# Mutating a Minibinder Against a LURP-One-Related Protein

The target is a LURP-one-related family protein from Dubosiella newyorkensis.

Target sequence: MQILYIAQKMFSLFGKFDVKNQNGNLAYRVIGKPSLTKTLKIENAKGKPIGSIHKKMIALLPTFEMFEDGKKIGEIRKEVSLFRPKLSVSYEGWKVEGDFFNWNYVVKNDKGQTIAKIDKELWHMTDHYAIHYEDDQDSLVLLMIVLAIDAIREEESAVTTNAANASSNNQ

Starting binder: MKKPKTLEEKRAENYQLLKAIVKALLKPGLEKNNEKYIEIAEKLFYKAVKENPNATKEEVKEIAKKLAKEIKKEIEQ

Backbone model:
């Protein structure tokens, strides 16, 4: 069993934060803030750039491209929805299922097997987002998926607030 | 030159406007307590977006009104 922890407080406050494993050791460092920049950069524990996500500038709905070692490997897209946010994943037939808005979801492979579980946890007496997974080879891509989902969540909240202010409430 | 917005930016704004108007026209309480209501609303909303990819701001307002009426009608059967 493998776990990546992201402190909920650090995730929201700074454009740079650490991702720790189940042993409390640094696994990754993330540079950028989804709501402020078009790019999140991911370094390994030694400070080497190993991945990134980039917001696609020309898209009807929020879309984030995922890169590993400079090569595009997939993307996460917001789908058309009225009440219930929907996402699609373009990476090896993987799917996100569950309540990603409330941090309670799973990632499944193209065979329908659960490869990761994402939830909120109390860890070292503070609230964390936790990514539970088995295969070390999936670690970076799972992190990128979770970061892209959160970027989409933050954009959805900001845009909904602005659109509501511009709606029929103006007369 | 005072045209700061691209075509895609206008489309995204009009999509968000459509969504906001439709939500405002529907009663919020129904969305919380009626799975059938949400399913119907999601299907009809998706269809309206797909059928009107380049709707203008004024067209979006009319589309939203028609869509909200259609959703309410389908729910009340």
């Amino acid at each position: 069993m493998q776990i990546l922890y992201i402190a909920q407080k650090m995730f929201s406050l700074f454009g740079k934060f650490d991702v720790k494993n189940q042993n409390g050791n640094l696994a990754y460092r993330v540079i950028g803030k989804p709501s402020l920049t078009k790019t999140l950069k991911i370094e390994n524990a030694k400070g080497k750039p190993i991945g990134s996500i980039h917001k696609k500038m020309i898209a009807l709905l929020p879309t984030f491209e995922m890169f590993e070692d400079g090569k595009k490997i997939g993307e996460i897209r917001k789908e058309v929805s009225l009440f219930r946010p929907k996402l699609s994943v373009s990476y090896e037939g993987w799917k996100v299922e569950g309540d990603f808005f409330n941090w309670n979801y799973v990632v499944k492979n193209d065979k329908g097997q659960t490869i990761a579980k994402i939830d909120k946890e109390l860890w070292h007496m503070t609230d964390h987002y936790a990514i539970h997974y088995e295969d070390d080879q999936d670690s970076l891509v799972l992190l990128m998926i979770v970061l892209a989902i959160d970027a989409i969540r933050e954009e959805e909240s900001a845009v909904t607030t602005n659109a509501a202010n511009a709606s029929s409430n103006n007369q | 030159m005072k045209k700061p917005k691209t075509l895609e930016e206008k489309r995204a704004e009009n999509y968000q406007l459509l969504k906001a108007i439709v939500k405002a026209l529907l009663k919020p309480g129904l969305e919380k307590n009626n799975e059938k209501y949400i399913e119907i609303a999601e299907k009809l909303f998706y269809k309206a977006v797909k059928e009107n990819p380049n709707a203008t701001k004024e067209e979006v307002k009319e589309i939203a009104k028609k869509l909200a009426k259609e959703i309410k009608k389908e729910i009340e059967q």

All structures and changes in binding described here come from computational prediction, not from lab measurements.

## 1. Y15F/E42D

Problem: Binder Tyr15 rests against target Leu61 and Val80 and hydrogen bonds to the Ser81 backbone. Binder Glu42 touches target Ser81 and Leu82 and hydrogen bonds to the backbone of Leu82, Phe83 and Arg84. What happens when both side chains are trimmed?

Solution: The mutant is predicted to be very damaging. Phe15 keeps the packing but lacks the hydroxyl for the hydrogen bond. The shorter Asp42 keeps its backbone bonds while its packing shifts to target Phe83. Either change could be responsible.

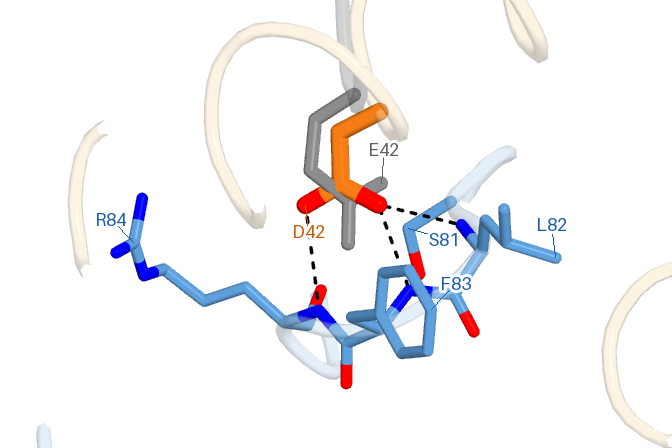
E42D beside target Ser81 to Arg84, with the old side chain gray, the new one orange and target residues blue. The close-ups each come from a single predicted structure, whose polar contacts are dashed; the text goes by what most predictions agree on, which may be fewer bonds.

## 2. L26N/E42K

Problem: Binder Leu26 only grazes target Leu82 and Phe83, while binder Glu42 holds the backbone of that loop. How does a polar residue at 26 fare alongside a charge reversal at 42?

Solution: It is far inferior by the score, and the binder cannot be placed with confidence. Backbone NH groups need a hydrogen bond acceptor, which the lysine side chain cannot supply. That is a likely cause, though Asn26 may contribute.

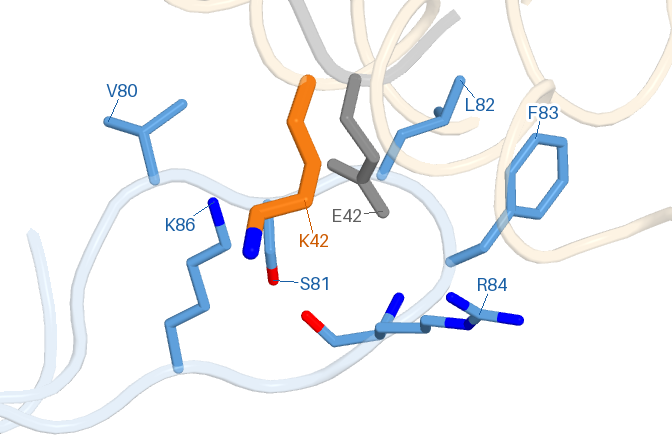
E42K, overlaid on the earlier design's pose, near target Val80 to Arg84 and Lys86.

## 3. K19A/E42D

Problem: Binder Lys19 forms a salt bridge with target Glu156, bonds to the Ser81 backbone and lies against Leu82, close to the like charge of Lys78. What if it becomes alanine while the binder's loop-binding Glu42 is shortened?

Solution: The pair is predicted to be highly damaging. Ala19 scarcely reaches target Leu82, while Asp42 keeps its backbone bonds. New hydrogen bonds, from binder Tyr15 to target Lys78 and from binder Lys23 to the target Leu82 backbone, apparently do not compensate.

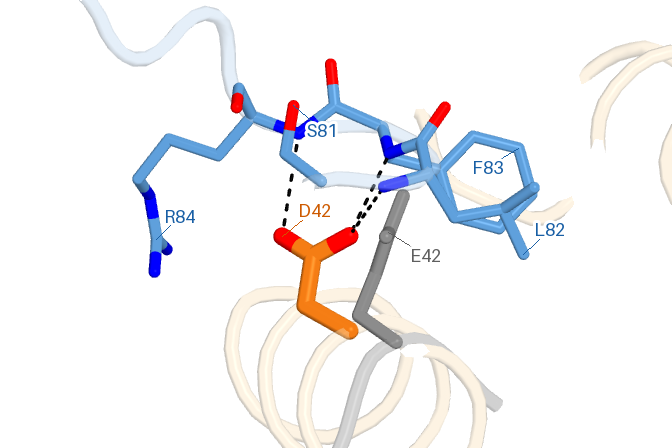
E42D with target Ser81, Leu82, Phe83 and Arg84.

## 4. E31K/F45Y

Problem: Binder Glu31 sits in a loop without lasting target contact, and binder Phe45, on helix 2, covers target Val80, Ser81 and Leu82. What do a reversed charge and an added hydroxyl do?

Solution: This mutant is inferior by the score. Lys31 makes no lasting contact either, and Tyr45 keeps the same partners. However, binder Tyr15 trades target Val80 for Leu60, and both it and binder Lys19 lose their bonds to target Ser81. The added hydroxyl may be crowding its neighbors.

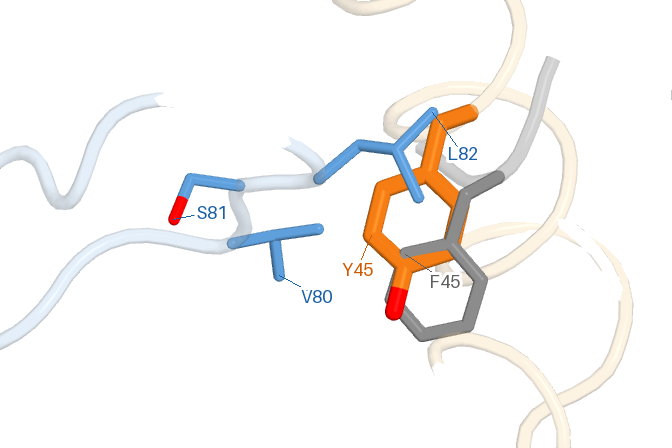
F45Y with target Val80, Ser81 and Leu82.

## 5. Q16Y/E31M

Problem: Binder Gln16, on helix 1, touches only target Val159, and binder Glu31 has no steady partner. How do more hydrophobic side chains fare here?

Solution: They are predicted to be advantageous, and both carry forward in the best design so far. Tyr16 spans target Leu61, Glu156 and Val159, Met31 reaches target Phe83, and binder Leu17 now meets target Ser167. Burying more nonpolar surface probably helps, although the gain cannot be assigned to either mutation alone.

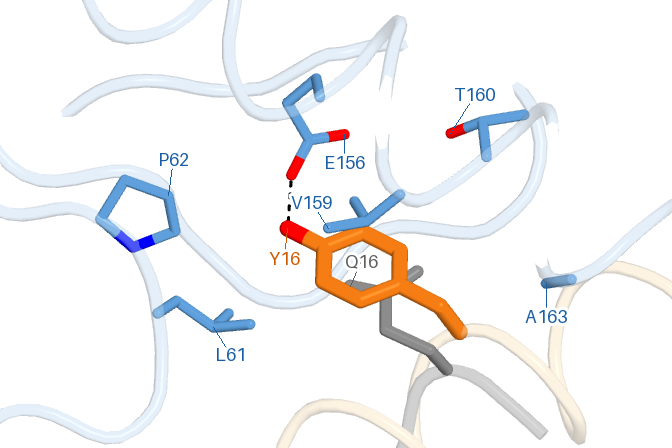
Q16Y among target Leu61, Pro62, Glu156, Val159, Thr160 and Ala163.

## 6. K19L/L26F

Problem: Binder Lys19 links target Glu156 with Ser81 and Leu82, and binder Leu26 now leans on target Phe83. What comes of removing the charge at 19 and adding a ring at 26?

Solution: The prediction is that this is damaging. Leu19 retains only target Leu82, Phe26 still meets target Phe83, and binder Lys23 loses contact with both. The missing salt bridge and backbone bond are a plausible cause, as they were with Ala19.

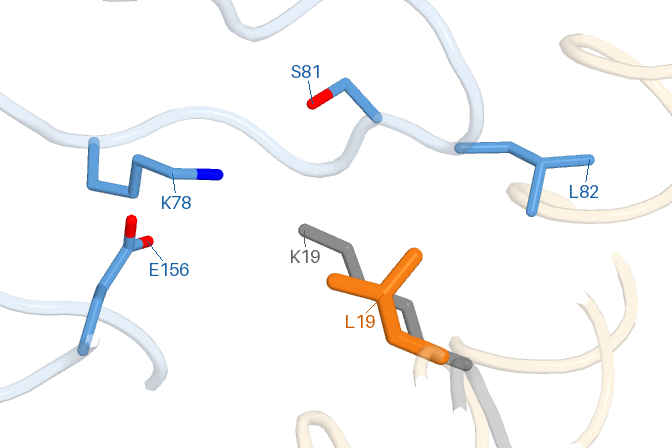
K19L with target Lys78, Ser81, Leu82 and Glu156.

## 7. A12S/K61H

Problem: Binder Ala12, on helix 1, just brushes target Leu60. Binder Lys61, on helix 3, touches and hydrogen bonds to target Asn170. What do serine and histidine change?

Solution: The mutant is superior by the score and becomes the best design so far, adding both mutations to Q16Y/E31M. Ser12 hydrogen bonds to the backbone of target Leu60, while His61 stays against target Asn170 without the former bond. The serine's new bond is an appealing explanation, but neither mutation is tested alone.

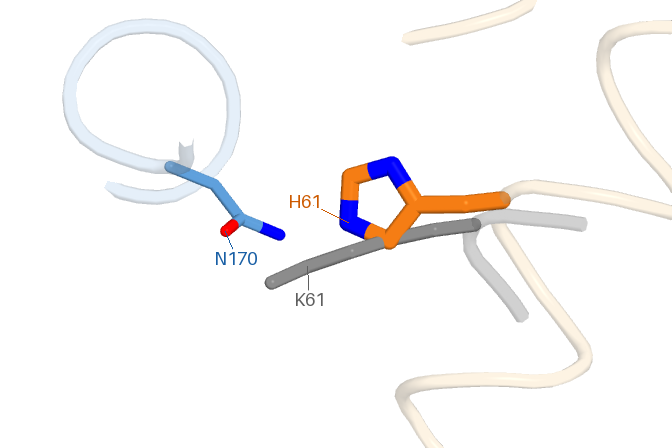
K61H next to target Asn170.

## 8. I21L/E42M

Problem: Binder Ile21 makes only glancing contact with target Ser167, and binder Glu42 bonds to the target backbone from Leu82 to Arg84. How do leucine and methionine serve in their places?

Solution: By the score, the result is much inferior. No reliable arrangement of the complex emerges. Methionine has roughly the reach of glutamate but no carboxylate, which suggests that filling the space at 42 is not enough.

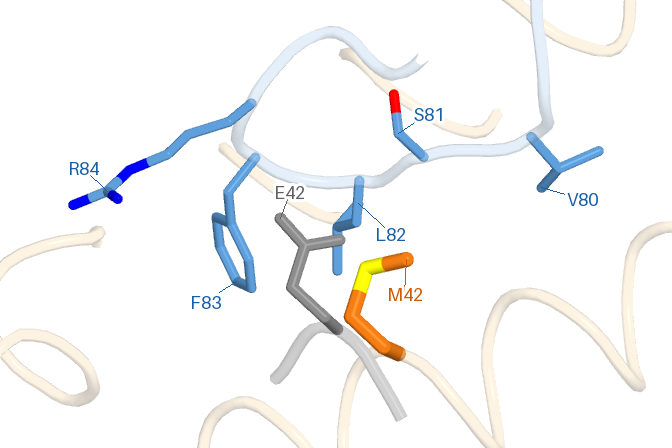
E42M beside target Val80 to Arg84.

## 9. E8L/Y16L

Problem: Binder Glu8 lies against target Ile58. Binder Tyr16 covers target Leu61, Glu156 and Val159, and in the best design so far also hydrogen bonds to Glu156. What if both become leucine?

Solution: The change is predicted to be severely damaging. Leu8 adds contact with target Ala59, but Leu16 gives up target Leu61 and the hydrogen bond. Binder Leu17 and Ala20 also lose target Ser167 and Ala163, respectively, so the tyrosine may help seat helix 1 against the target's helix.

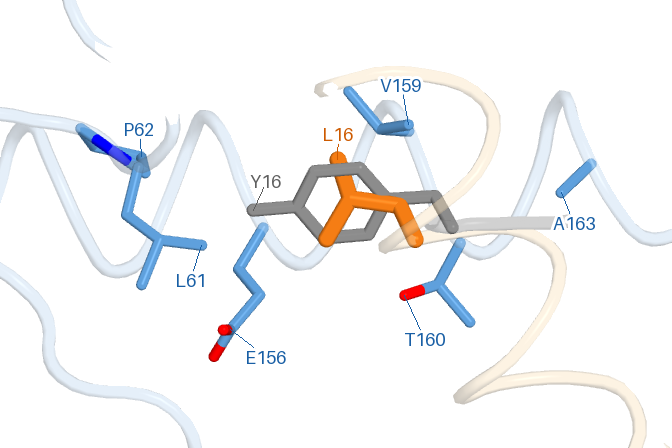
Y16L among target Leu61, Pro62, Glu156, Val159, Thr160 and Ala163.

## 10. Y15E/I38L

Problem: Binder Tyr15 contacts target Leu61, Val80 and the Ser81 backbone, while binder Ile38, on helix 2, rests on target Phe83 and Arg84. What follows from an acid at 15 and a differently branched side chain at 38?

Solution: This mutant is far inferior by the score, and its position on the target is uncertain. With no dependable contacts to inspect, the likelier culprit is Glu15, which would put a charge beside two hydrophobic target residues.

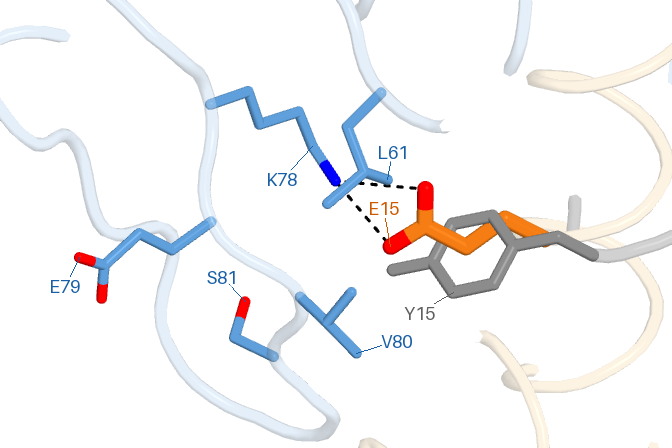
Y15E with target Leu61 and Lys78 to Ser81.

## 11. Y46W/I71S

Problem: Binder Tyr46 touches target Val80, and binder Ile71, on helix 3, hardly reaches target Leu82. How does the design respond to a larger ring at 46 and a small polar residue at 71?

Solution: The combination is predicted to be very damaging. It yields no trustworthy complex, so contacts cannot explain the result. Tryptophan might be too bulky here, or serine might weaken the binder's own hydrophobic core.

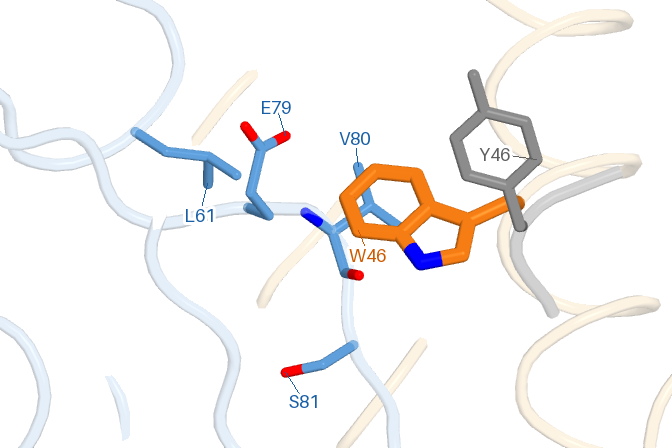
Y46W, overlaid on the earlier design's pose, near target Leu61, Glu79, Val80 and Ser81.

## 12. S12E/E35Q

Problem: Binder Ser12 bonds to the backbone of target Leu60, and binder Glu35 forms a salt bridge with target Arg84. What happens when position 12 gains a negative charge and position 35 loses one?

Solution: The score rates this mutant as greatly inferior. Glu12 loses the backbone bond, touches target Pro62 and sits near the negative charge of target Glu155. Gln35 holds target Arg84 by a hydrogen bond instead of a salt bridge. Electrostatics probably suffer at both sites.

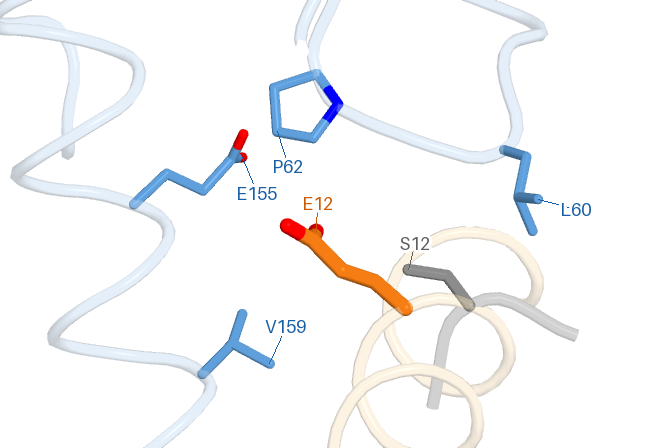
S12E with target Leu60, Pro62, Glu155 and Val159.

## 13. A20V/I21N

Problem: Binder Ala20 sits against target Ala163, and binder Ile21 skims target Ser167. What do valine and asparagine do along this target helix?

Solution: They are predicted to be tolerated, scoring about the same, and are not carried forward. Val20 touches target Ala163 and Ala164, and Asn21 hydrogen bonds to target Ser167. Extra contacts in a model need not improve predicted binding.

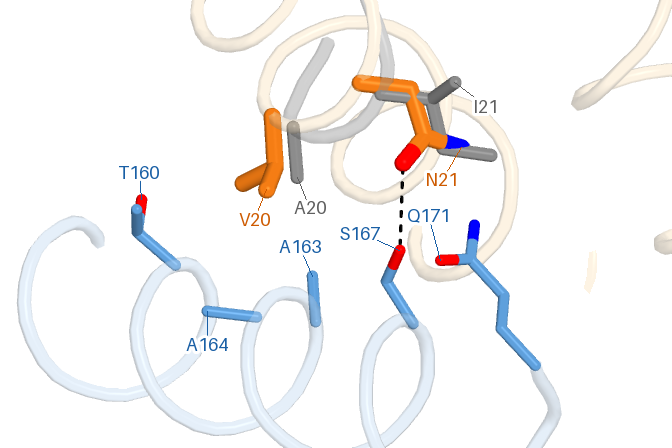
A20V/I21N facing target Thr160, Ala163, Ala164, Ser167 and Gln171.

## 14. Y15L/I38S

Problem: Binder Tyr15 packs with target Leu61 and Val80 and bonds to Ser81, while binder Ile38 contacts target Phe83 and Arg84. How do two smaller side chains compare?

Solution: They are predicted to be strongly damaging, leaving the binding geometry unresolved. Leucine lacks the ring and hydroxyl, and serine offers little nonpolar surface to target Phe83. Phenylalanine, glutamate and leucine at 15 all accompany large losses, suggesting a need for tyrosine, though each comes with a second mutation.

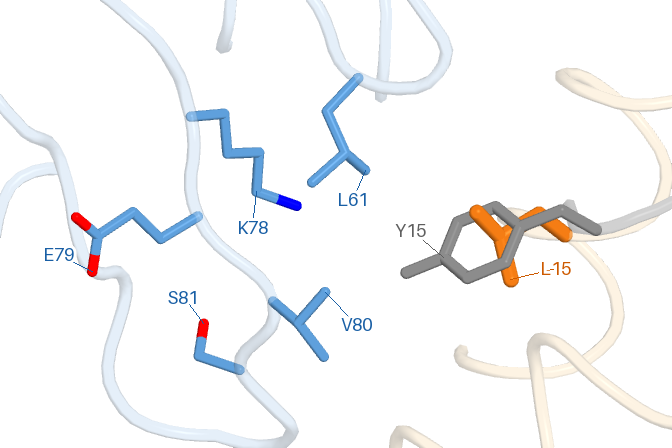
Y15L with target Leu61 and Lys78 to Ser81.

## 15. Y16V/E42D

Problem: Binder Tyr16 reaches target Leu61, Glu156 and Val159, and binder Glu42 fits against the target loop from Ser81 to Arg84. What is the effect of shortening both?

Solution: The mutant comes out far inferior by the score. Val16 has only a faint contact with target Val159, and binder Leu17 loses target Ser167. Asp42 keeps the backbone bonds but not the packing. All three Asp42 mutants fare poorly, so glutamate's extra length may matter, although E42D never appears alone.

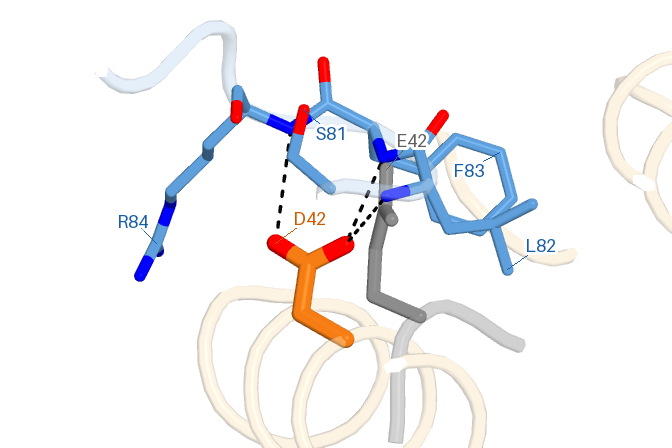
E42D against the target loop from Ser81 to Arg84.

## 16. A20P/A41G

Problem: Binder Ala20, in helix 1, touches target Ala163, and binder Ala41, in helix 2, touches target Phe83. What do proline and glycine do at these sites?

Solution: The predicted effect is highly damaging. Pro20 has no lasting target contact, and Gly41 only grazes target Leu82 and Phe83. Binder Lys19 loses its salt bridge, and binder Leu17 and Lys23 lose packing, despite new contacts from binder Lys19 to target Ser81 and binder Glu42 to target Phe83. Proline and glycine both tend to destabilize helices, which may explain the scattered changes.

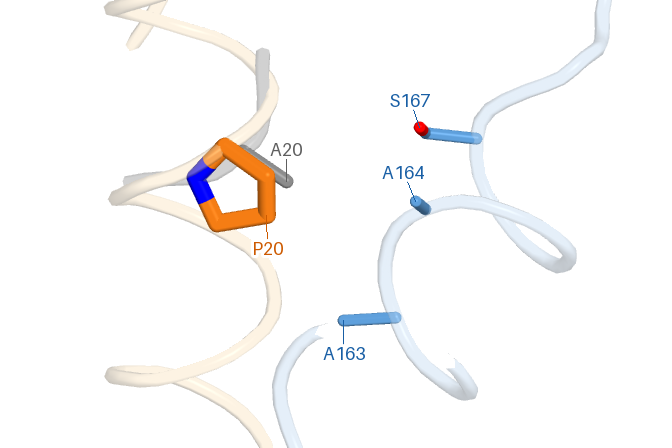
A20P opposite target Ala163, Ala164 and Ser167.

## 17. M31F/I38W

Problem: Binder Met31 and Ile38 both contact target Phe83, and Ile38 also meets target Arg84. How do two aromatic side chains fare here?

Solution: The pair is predicted to be tolerated, with essentially no change, and the best design so far stays as it is. Phe31 and Trp38 keep the same partners, while binder Ala41 and Glu42 lose their packing with target Phe83 and Ser81, respectively. This region seems to accept bulk without rewarding it.

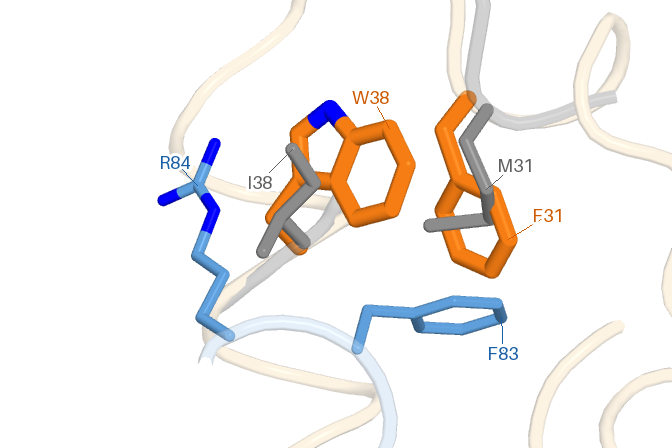
M31F/I38W around target Phe83 and Arg84.

## 18. K23Y/E42I

Problem: Binder Lys23 lies along target Leu82 and Phe83, whose backbone hydrogen bonds to binder Glu42. What happens with tyrosine at 23 and isoleucine at 42?

Solution: The mutant is much inferior by the score, with no convincing placement on the target. Like lysine and methionine, isoleucine cannot reproduce the carboxylate's backbone bonds. That is the likely reason, though a cost from Tyr23 cannot be excluded.

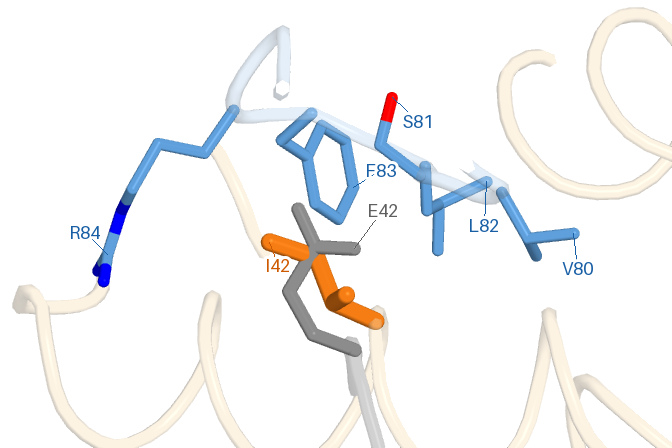
E42I, overlaid on the earlier design's pose, near target Val80 to Arg84.

## What this target wants from a binder

The best design overall carries A12S/Q16Y/E31M/K61H and is far superior to the starting binder by the score, with a confidently predicted interface.

Final binder: MKKPKTLEEKRSENYYLLKAIVKALLKPGLMKNNEKYIEIAEKLFYKAVKENPNATKEEVHEIAKKLAKEIKKEIEQ

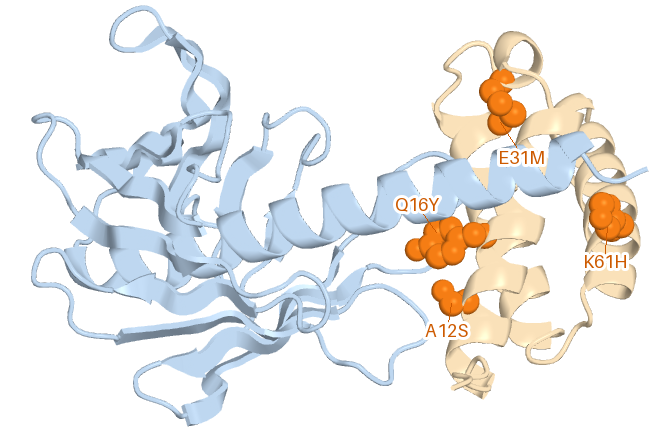
The final complex, with the target pale blue, the binder pale orange and side chains that differ from the start as orange spheres.

The predictions favor a binder that surrounds the target loop from Val80 to Arg84 and hydrogen bonds to its backbone. Because mutations come in pairs, each position's role is an inference. The strongest pattern is for glutamate at binder position 42, where both the carboxylate and its reach appear to count. Tyrosine at 15 and lysine at 19 add bonds to target Ser81, and the lysine also pairs with target Glu156.

Around these bonds, the favored design supplies nonpolar cover. Binder Phe45, Tyr46 and Val49 meet target Val80, binder Val22 and Lys23 meet target Leu82, and binder Leu26, Met31, Ile38 and Ala41 meet target Phe83. Binder Glu35 complements target Arg84. Beyond that loop, the predictions favor tyrosine at 16, bridging target Leu61 and the nearby helix, and serine at 12 for the target Leu60 backbone, together with histidine at 61 beside target Asn170.

Binder positions 20, 21, 31 and 38 allow some variation. The predictions argue against replacing binder Glu42, Tyr15 or Lys19, shrinking Tyr16, placing an acid near target Glu155, or putting proline and glycine into the contact helices. Larger rings at binder positions 45 and 46 also warrant caution.